# Tuning a nanobody against a Sphingobacterium glycosyltransferase

The surface this nanobody covered combines an exposed strand edge, a cluster of aromatic side chains and a neighboring helix bearing two glutamates. It belongs to a Sphingobacterium glycosyltransferase involved in cell wall biosynthesis. All structures and outcomes here came from a predictive model, with nothing measured at the bench.

Target: MSMKLSIITVNLNDKKGLDATITSVINQTFQQFEYIVVDGLSNDGSLSLLESCSRINNWISEKDKGVYDAMNKGINMASGEYLLFLNSGDFLNTEHTLKNIVPHLLNTDIIYGDLIFDDQKHPHVYRYPDKLTVEFLFEASLGHPATFIRRDLFKQVGNYDTNYKIISDWVFFLRCILKECATTKHIDQIISVFDTNGMSSDPNNSNKITNERFHFLSNEFPLFYEEHLTHKANKQALTRIKSSKGFRLLKKLGVKKFQ

Starting nanobody: EVQLLESGGGEVQPGGSLRLSCAASGFTYDFYQDSWYRQAPGKQREWVSVINFTGKTYYAESVKGRFTISRDNAKNTLYLQMSSLRAEDTAVYYCVRVGPSIEVGPGGFRAYWGQGTLVTVKP

Computed backbone of the complex, before any changes:
């Protein structure tokens, strides 16, 4: 029997996060899935958690060349029709999350739900759009720990590109959706809780993200990116004009060109 | 430059109604999601309701059927219509705008918070 779902957890020296992630997975009321953990040769006691958890179907511990290298190892180990990446520190929203989502895992390449991002005591719910646009894809991304990816899509498109250290999941989604016309479906359900505090606080990451994004969009979508930048500049200029006192006065007076 | 400003809080009798407003200014792109959160004295902040950028709405079970979130894009204003108010609805209510940010990268979010408006339901 082919397995419907594989969950892949990547960990490096985050025993506390790993424990939270594993706990959320083993507490699911639905258990018909493959669970894989790829550890980057941690030395913080993470291995004891992996050794003591009989629920994990397969795990390895070895050095990796970054988070996407570790995810790619997980892809090669996985046999499920759909993959979910749930890395250390991220966890499934409720014990019923998988029970409610698994019936929807069919006939679509990329199936995404919603997420909670937790900024250490202030959870924020973000609900993704039902229809994806080029503007949304260029400015934002799907929630990786809330997105179920048909495994065969990695054979068609390739695994995560390790030349991108921070944004390779975003790169993968854009290649799938915009170049390969992968099908997408939004499920109106909160899938996971995503912890943003560890990744967003380093100002050097902001510069690296900006450079990786510019490099990718300029090289792979140059015409679309040029049009996107022009459209964005025009929208900003129009917003500035419409918010001016002069424009608002003429609109109030009924001048047609200012409506 | 960006600002969220709540208004409409106050005292009300049980079973009464209030309408909260949140005026947004300085925002320049369209993928924001607007929410109401609340914090009762001595308790953790909790989610109340959300309206996404396409207008779809969601509610916490404790307020479903009693509260209605809406947004007037022409006025850049978010609303929370509260009815059938109960003592447990007493809290400071916060307007929150959340959206993806190019400065944080893919999967990154910025959250903007108002200062809050107090709602008191008399016992």
């Amino acid at each position: 029997m082919s397995m419907k779902l594989s969950i892949i957890t990547v960990n490096l020296n985050d025993k506390k996060g790993l424990d939270a992630t594993i706990t959320s997975v083993i507490n699911q009321t639905f258990q018909q899935f493959e669970y894989i953990v790829v550890d980057g040769l941690s030395n913080d006691g993470s291995l004891s958690l992996l050794e003591s958890c009989s629920r994990i179907n397969n795990w390895i511990s070895e050095k990796d060349k970054g988070v996407y290298d570790a995810m790619n190892k997980g892809i090669n180990m996985a046999s499920g029709e759909y993959l979910l990446f749930l890395n250390s520190g991220d966890f499934l929203n409720t014990e019923h999350t998988l029970k409610n989502i698994v019936p929807h895992l069919l006939n679509t390449d990329i199936i995404y739900g919603d997420l909670i991002f937790d900024d250490q005591k202030h959870p924020h719910v973000y609900r993704y759009p039902d229809k994806l646009t080029v503007e949304f894809l260029f400015e934002a991304s799907l929630g990786h720990p809330a997105t179920f990816i048909r495994r065969d899509l990695f054979k068609q498109v390739g695994n995560y590109d390790t030349n991108y250290k921070i944004i390779s999941d975003w790169v993968f989604f854009l290649r799938c959706i915009l170049k390969e016309c992968a099908t997408t479906k939004h499920i109106d359900q909160i899938i996971s809780v995503f912890d943003t505090n560890g990744m967003s606080s380093d100002p050097n990451n902001s510069n690296k993200i900006t450079n990786e994004r510019f490099h990718f969009l300029s090289n792979e979508f140059p015409l679309f990116y040029e049009e996107h930048l022009t459209h964005k500049a025009n929208k900003q200029a129009l917003t500035r004009i419409k918010s001016s006192k002069g424009f608002r006065l003429l609109k109030k007076l009924g001048v047609k060109k200012f409506q | 430059e960006v600002q969220l400003l709540e208004s409409g809080g106050g005292e009300v009798q049980p079973g009464g109604s209030l309408r909260l407003s949140c005026a947004a200014s300085g925002f320049t792109y369209d993928f924001y999601q607007d929410s109401w959160y609340r914090q009762a004295p001595g308790k953790q902040r909790e989610w109340v309701s959300v309206i996404n950028f396409t207008g779809k709405t969601y509610y916490a079970e404790s307020v479903k059927g009693r509260f209605t979130i809406s947004r007037d894009n022409a006025k850049n204003t978010l609303y929370l219509q509260m009815s059938s108010l109960r003592a447990e609805d007493t809290a400071v209510y916060y307007c929150v705008r959340v959206g993806p940010s190019i400065e944080v990268g893919p999967g990154g979010f910025r959250a903007y918070w108002g200062q809050g408006t107090l709602v008191t339901v008399k016992p």

Numbering is sequential along each chain, without an antibody scheme. Every mutation was made in the nanobody, and each trial was compared with the baseline, the best design up to that point.

## Trial 1: F31L, Y58K, P106S, F109L

F31 in CDR1 rested against target E135, F136 and E139, while Y58 in CDR2 met target R127 and hydrogen-bonded to D188. In CDR3, P106 touched target I167, and F109 lay against target L115, F117 and Y126.

The variant ranked lower. Of the helix residues, L31 kept only F136, while K58 found no steady partner and binder K56 lost its salt bridge to target D188. Lysine may have been poorly suited to a spot near the positive R127, though no mutation was isolated.

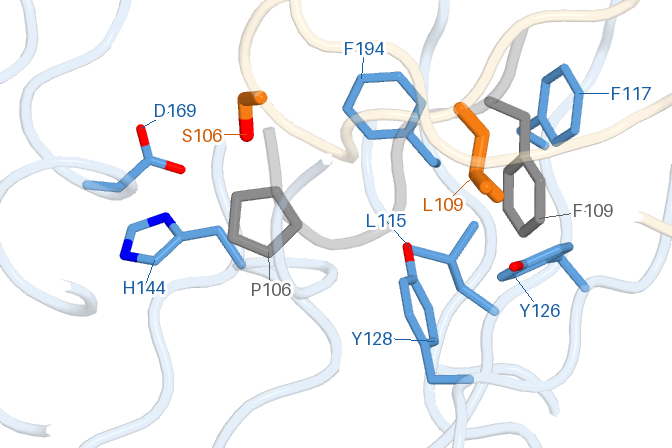
P106S and F109L near target F117, Y126 and D169, with the old binder laid onto the new pose, old side chains gray, new ones orange and target residues blue. Dashes in these pictures mark polar contacts in a single prediction; the description keeps to bonds found in a majority of the models.

## Trial 2: I102V, F109L

Two CDR3 side chains were shortened: I102, which leaned on target R213, and F109 at the aromatic cluster.

The pair was predicted to be neutral. V102 only grazed the target, and L109 kept target F117 and Y126 but lost L115. A new backbone hydrogen bond between binder P106 and target S141 may have compensated.

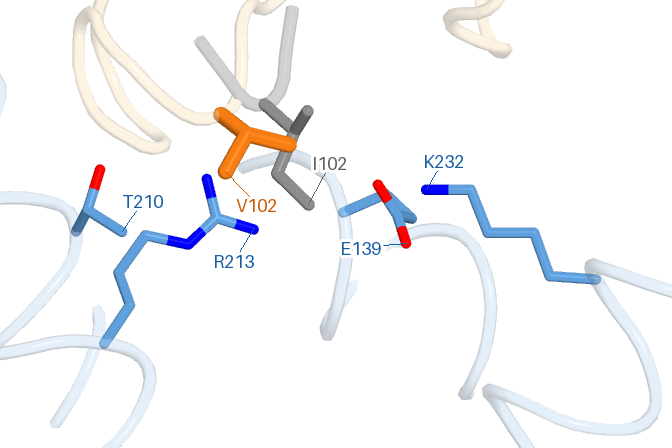
I102V near target E139, T210 and R213.

## Trial 3: F31R, V50W, V96L, G107R

F31 sat against the acidic helix. V50 in CDR2 merely brushed target R127, as V96 and G107 in CDR3 did target H124 and F194, respectively.

Predicted affinity held steady. R31 and R107 formed salt bridges with target E135 and D90, while W50 reached target V125 and L96 settled against target H124. Exposed salt bridges often barely repay the cost of displacing water, which could explain the lack of gain.

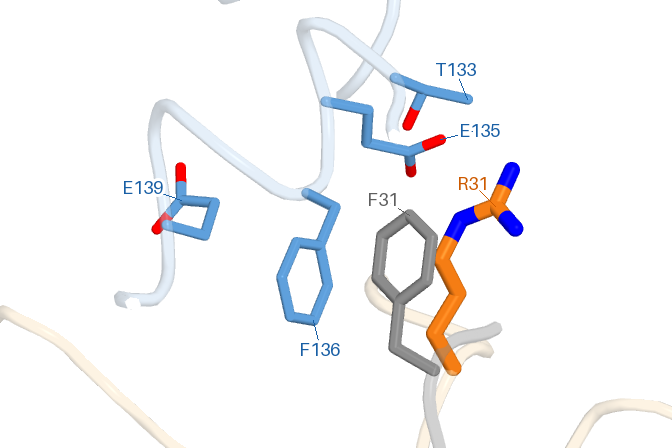
F31R beside target E135, F136 and E139.

## Trial 4: F31H, Q33F, Y58W, I102D

Q33 in CDR1 hydrogen-bonded to the backbone of target V125 and R127. F31 touched the helix, Y58 met target R127 and D188, and I102 leaned on target R213.

The design ranked about the same. In a shifted pose, H31 gained a hydrogen bond to target E139, F33 and W58 gave up their predecessors' hydrogen bonds, and D102 made little contact. Gains along the helix may have balanced those losses.

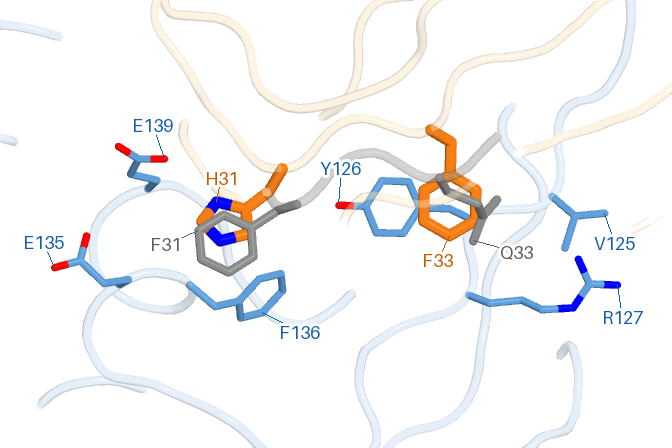
F31H and Q33F with target Y126, R127, F136 and E139.

## Trial 5: Y58E

This time only Y58 changed, removing the ring that lay against target R127 and hydrogen-bonded to D188.

The mutation was predicted to be beneficial and entered the baseline. E58 formed a salt bridge with R127, and binder V96 gained contact with target H124. Complementing the arginine's charge was the likely reason, consistent with lysine finding no partner here.

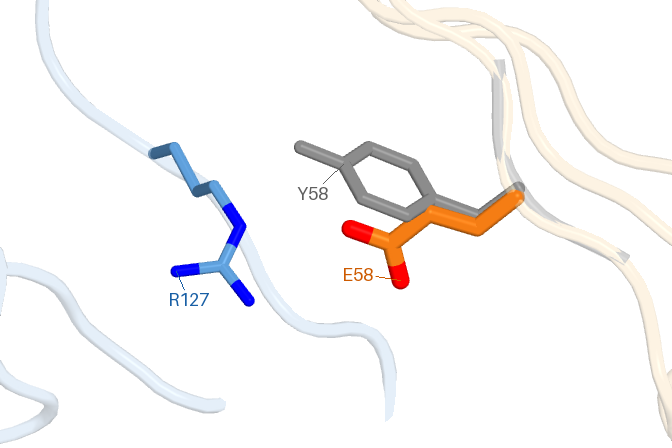
Y58E beside target R127, with the old binder laid onto the new pose.

## Trial 6: F31S, Q33S, G107I, F109L

In the new baseline, F31 touched target E135 and F136, and Q33 bonded to the backbone of target V125. G107 skimmed target L142 and F194, while F109 nestled among target L115, F117, Y126 and Y128.

Predicted affinity decreased sharply. S31 lost the helix contacts and L109 retained only Y126, although S33 kept the backbone bond and I107 reached target F117 and F194. Since F109L had been tolerated before, the damage plausibly came from thinning two hydrophobic contacts at once.

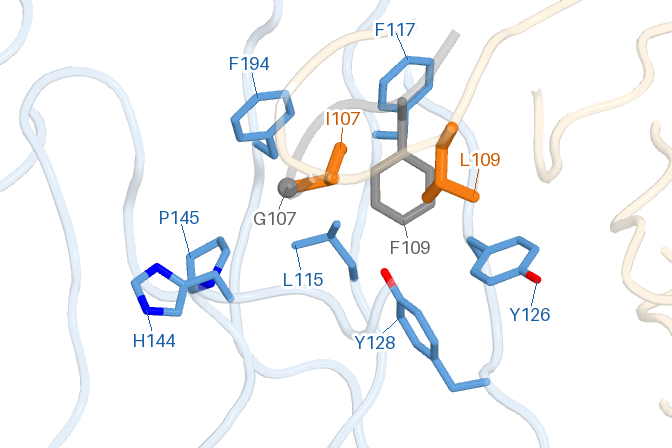
F109L and G107I among target F117, Y126 and F194.

## Trial 7: P106G, F109L

P106 rested on target I167 and W170, and F109 filled the aromatic cluster.

By the model, the variant was about as likely to bind as the baseline. G106 made only glancing contacts, while L109 held target F117 and Y126. Leucine seemed adequate in this setting, and the proline dispensable.

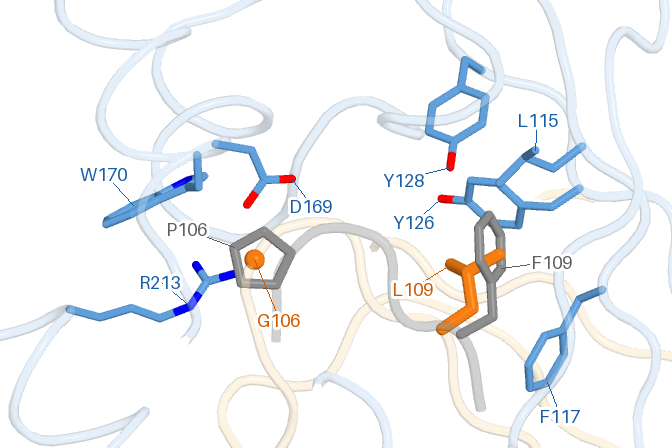
F109L and P106G near target F117, Y126 and W170.

## Trial 8: V104F

V104 in CDR3 lay just within reach of target M199 and I209.

The ranking hardly moved. F104 still only grazed I209, suggesting that the larger side chain found no pocket to fill.

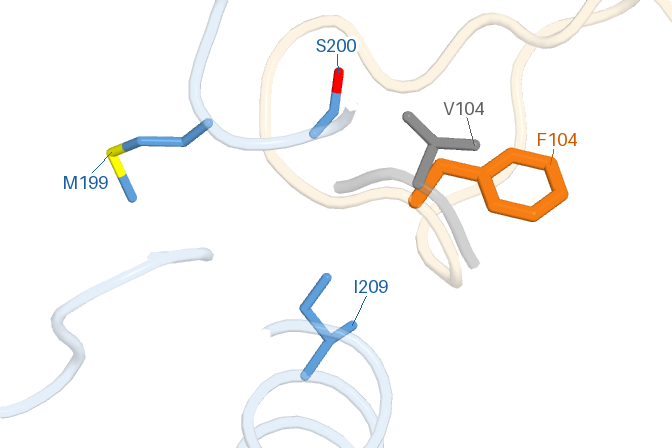
V104F near target M199, S200 and I209.

## Trial 9: T28D

T28 in CDR1 made faint contact with target K232.

This mutation was predicted to be neutral. D28 formed no salt bridge with the lysine, probably because the two charges were too loosely placed to pair.

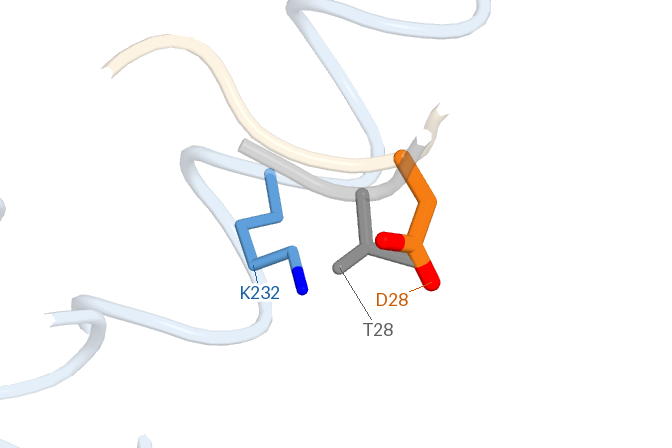
T28D beside target K232.

## Trial 10: F31I, P100Y, P106Y, G107W

F31 touched the helix. In CDR3, P100 lay against target Y126 and A140, P106 met target I167 and W170, and G107 skimmed target F194.

Predicted affinity was essentially unchanged. I31 stayed on the helix, Y100 extended to target Y128, F136 and S141, Y106 touched target I166, and W107 covered target P145 and F194. Losses elsewhere, including the salt bridge from binder D30 to target K235, may have offset the added packing.

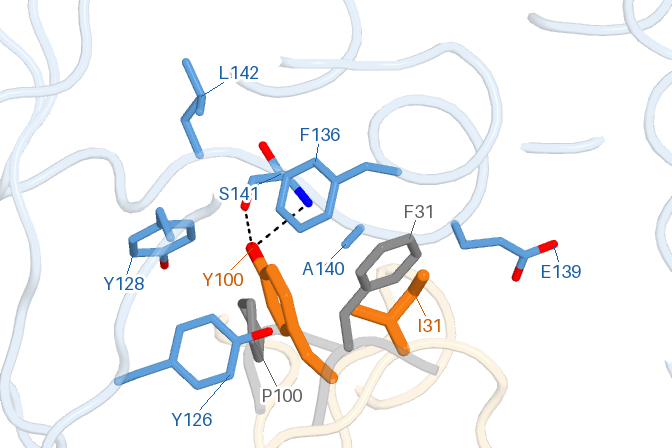
P100Y and F31I among target Y126, Y128, F136 and S141.

## Trial 11: Y29F, Q33N, F53P, I102G

Y29 in CDR1 touched target E139, Q33 bonded to the strand edge, and F53 in CDR2 rested on target P129. I102 contacted target W170 and shared a backbone hydrogen bond with E139.

The variant ranked level with the baseline. F29 added target A140, N33 touched target Y126 without the hydrogen bond, and P53 and G102 made little contact. New framework contacts with target K121 and H122 perhaps made up the difference.

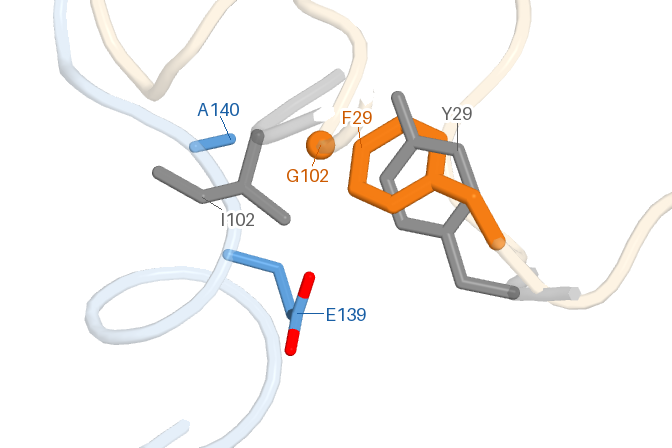
I102G and Y29F near target E139 and A140, with the old binder laid onto the new pose.

## Trial 12: G99V

G99 in CDR3 lightly brushed target Y126.

The model found binding neither more nor less likely. V99 had no consistent target contact, so its side chain apparently added nothing directly to the interface.

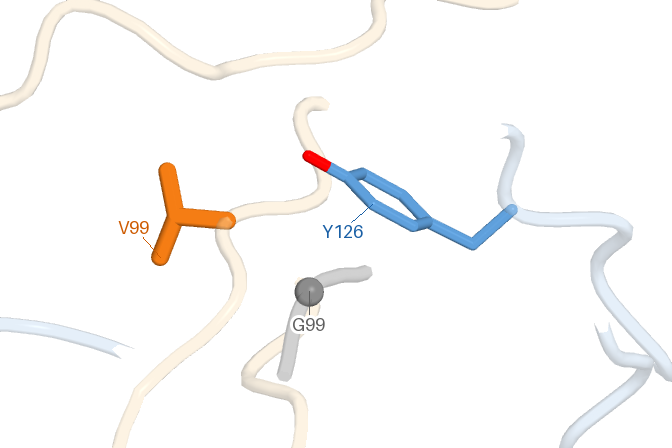
G99V near target Y126.

## Trial 13: Q33N, T54G, E58Y, G99V

Q33 bonded to the backbone of target V125, and E58 paired with target R127. T54 in CDR2 had no steady partner, and G99 brushed target Y126.

The combination ranked higher and became the baseline. N33 hydrogen-bonded to the backbone of R127, while binder Y37 and N52 gained bonds to the backbone of target V125 and Y128. The restored Y58 again engaged target R127 and D188, and neither G54 nor V99 made steady contact.

A better fit along the strand edge may have outweighed the lost salt bridge. No single mutation can take the credit: G99V alone had been neutral, Q33N had appeared in a neutral set, and E58Y reversed an earlier gain.

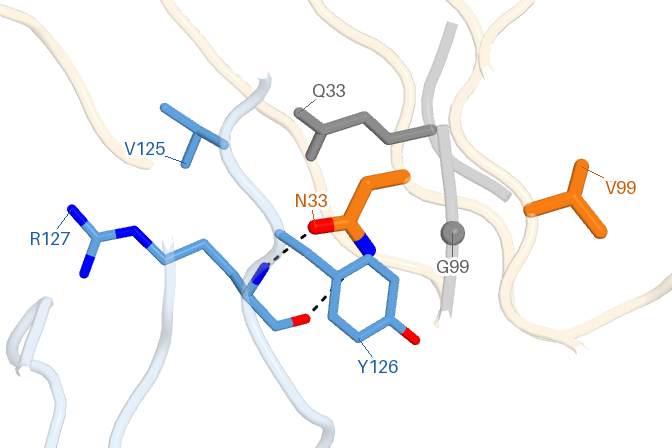
Q33N and G99V beside target V125, Y126 and R127.

## Trial 14: F31I, V104F

F31 touched target E135 and F136 and made a backbone hydrogen bond to target Y126. V104 grazed target S200 and I209.

Predicted affinity increased, and both mutations were kept. I31 lost the hydrogen bond but contacted target E135, F136 and E139, and binder F53 joined it against E135 and F136. F104 remained peripheral. Closer packing on the helix is a plausible explanation, although neither mutation was tried alone on this baseline.

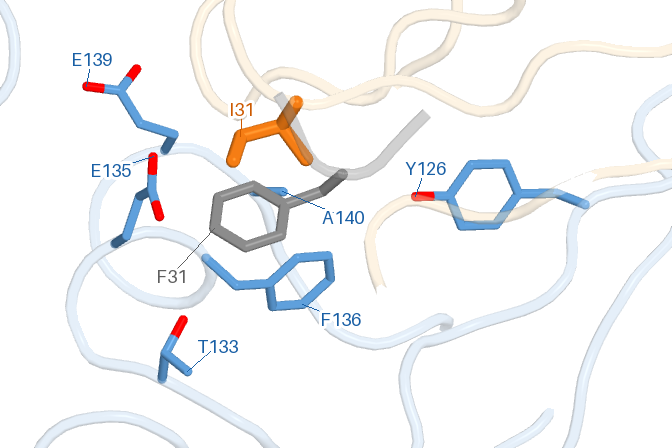
F31I beside target E135, F136 and E139.

## The best design

The design from trial 14 was the best overall and ranked far higher than the start. It carried F31I, Q33N, T54G, G99V and V104F, with position 58 back at tyrosine.

Final nanobody: EVQLLESGGGEVQPGGSLRLSCAASGFTYDIYNDSWYRQAPGKQREWVSVINFGGKTYYAESVKGRFTISRDNAKNTLYLQMSSLRAEDTAVYYCVRVVPSIEFGPGGFRAYWGQGTLVTVKP

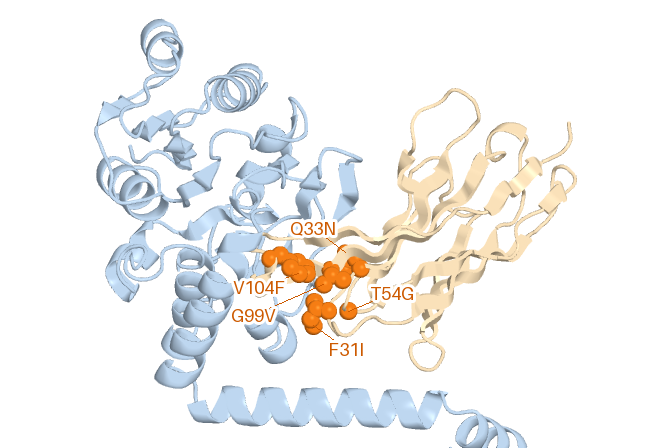
The final complex, with the target pale blue, the binder pale orange and side chains that differ from the start as orange spheres.

## What this target wants from a binder

The predictions favor hydrogen bonds to the target backbone from V125 to Y128, supplied by binder N33, Y37 and N52. Alongside these, they favor hydrophobic cover: binder I31 and F53 against target F136, and binder V98, P100 and F109 over the patch around target F117 and Y126. The binder's framework contributes too, with W113 against target H122 and H124.

Near target R127 and D188, binder position 58 suits glutamate or tyrosine, depending on its neighbors, while binder K56 pairs with target D130 and D188.

The combinations to avoid are those that strip packing from binder position 31 while also shrinking F109, as both lower-ranked variants did. Lysine at 58 is also suspect. Extra bulk or charge at binder positions 28, 104 and 107 showed no clear predicted benefit of its own.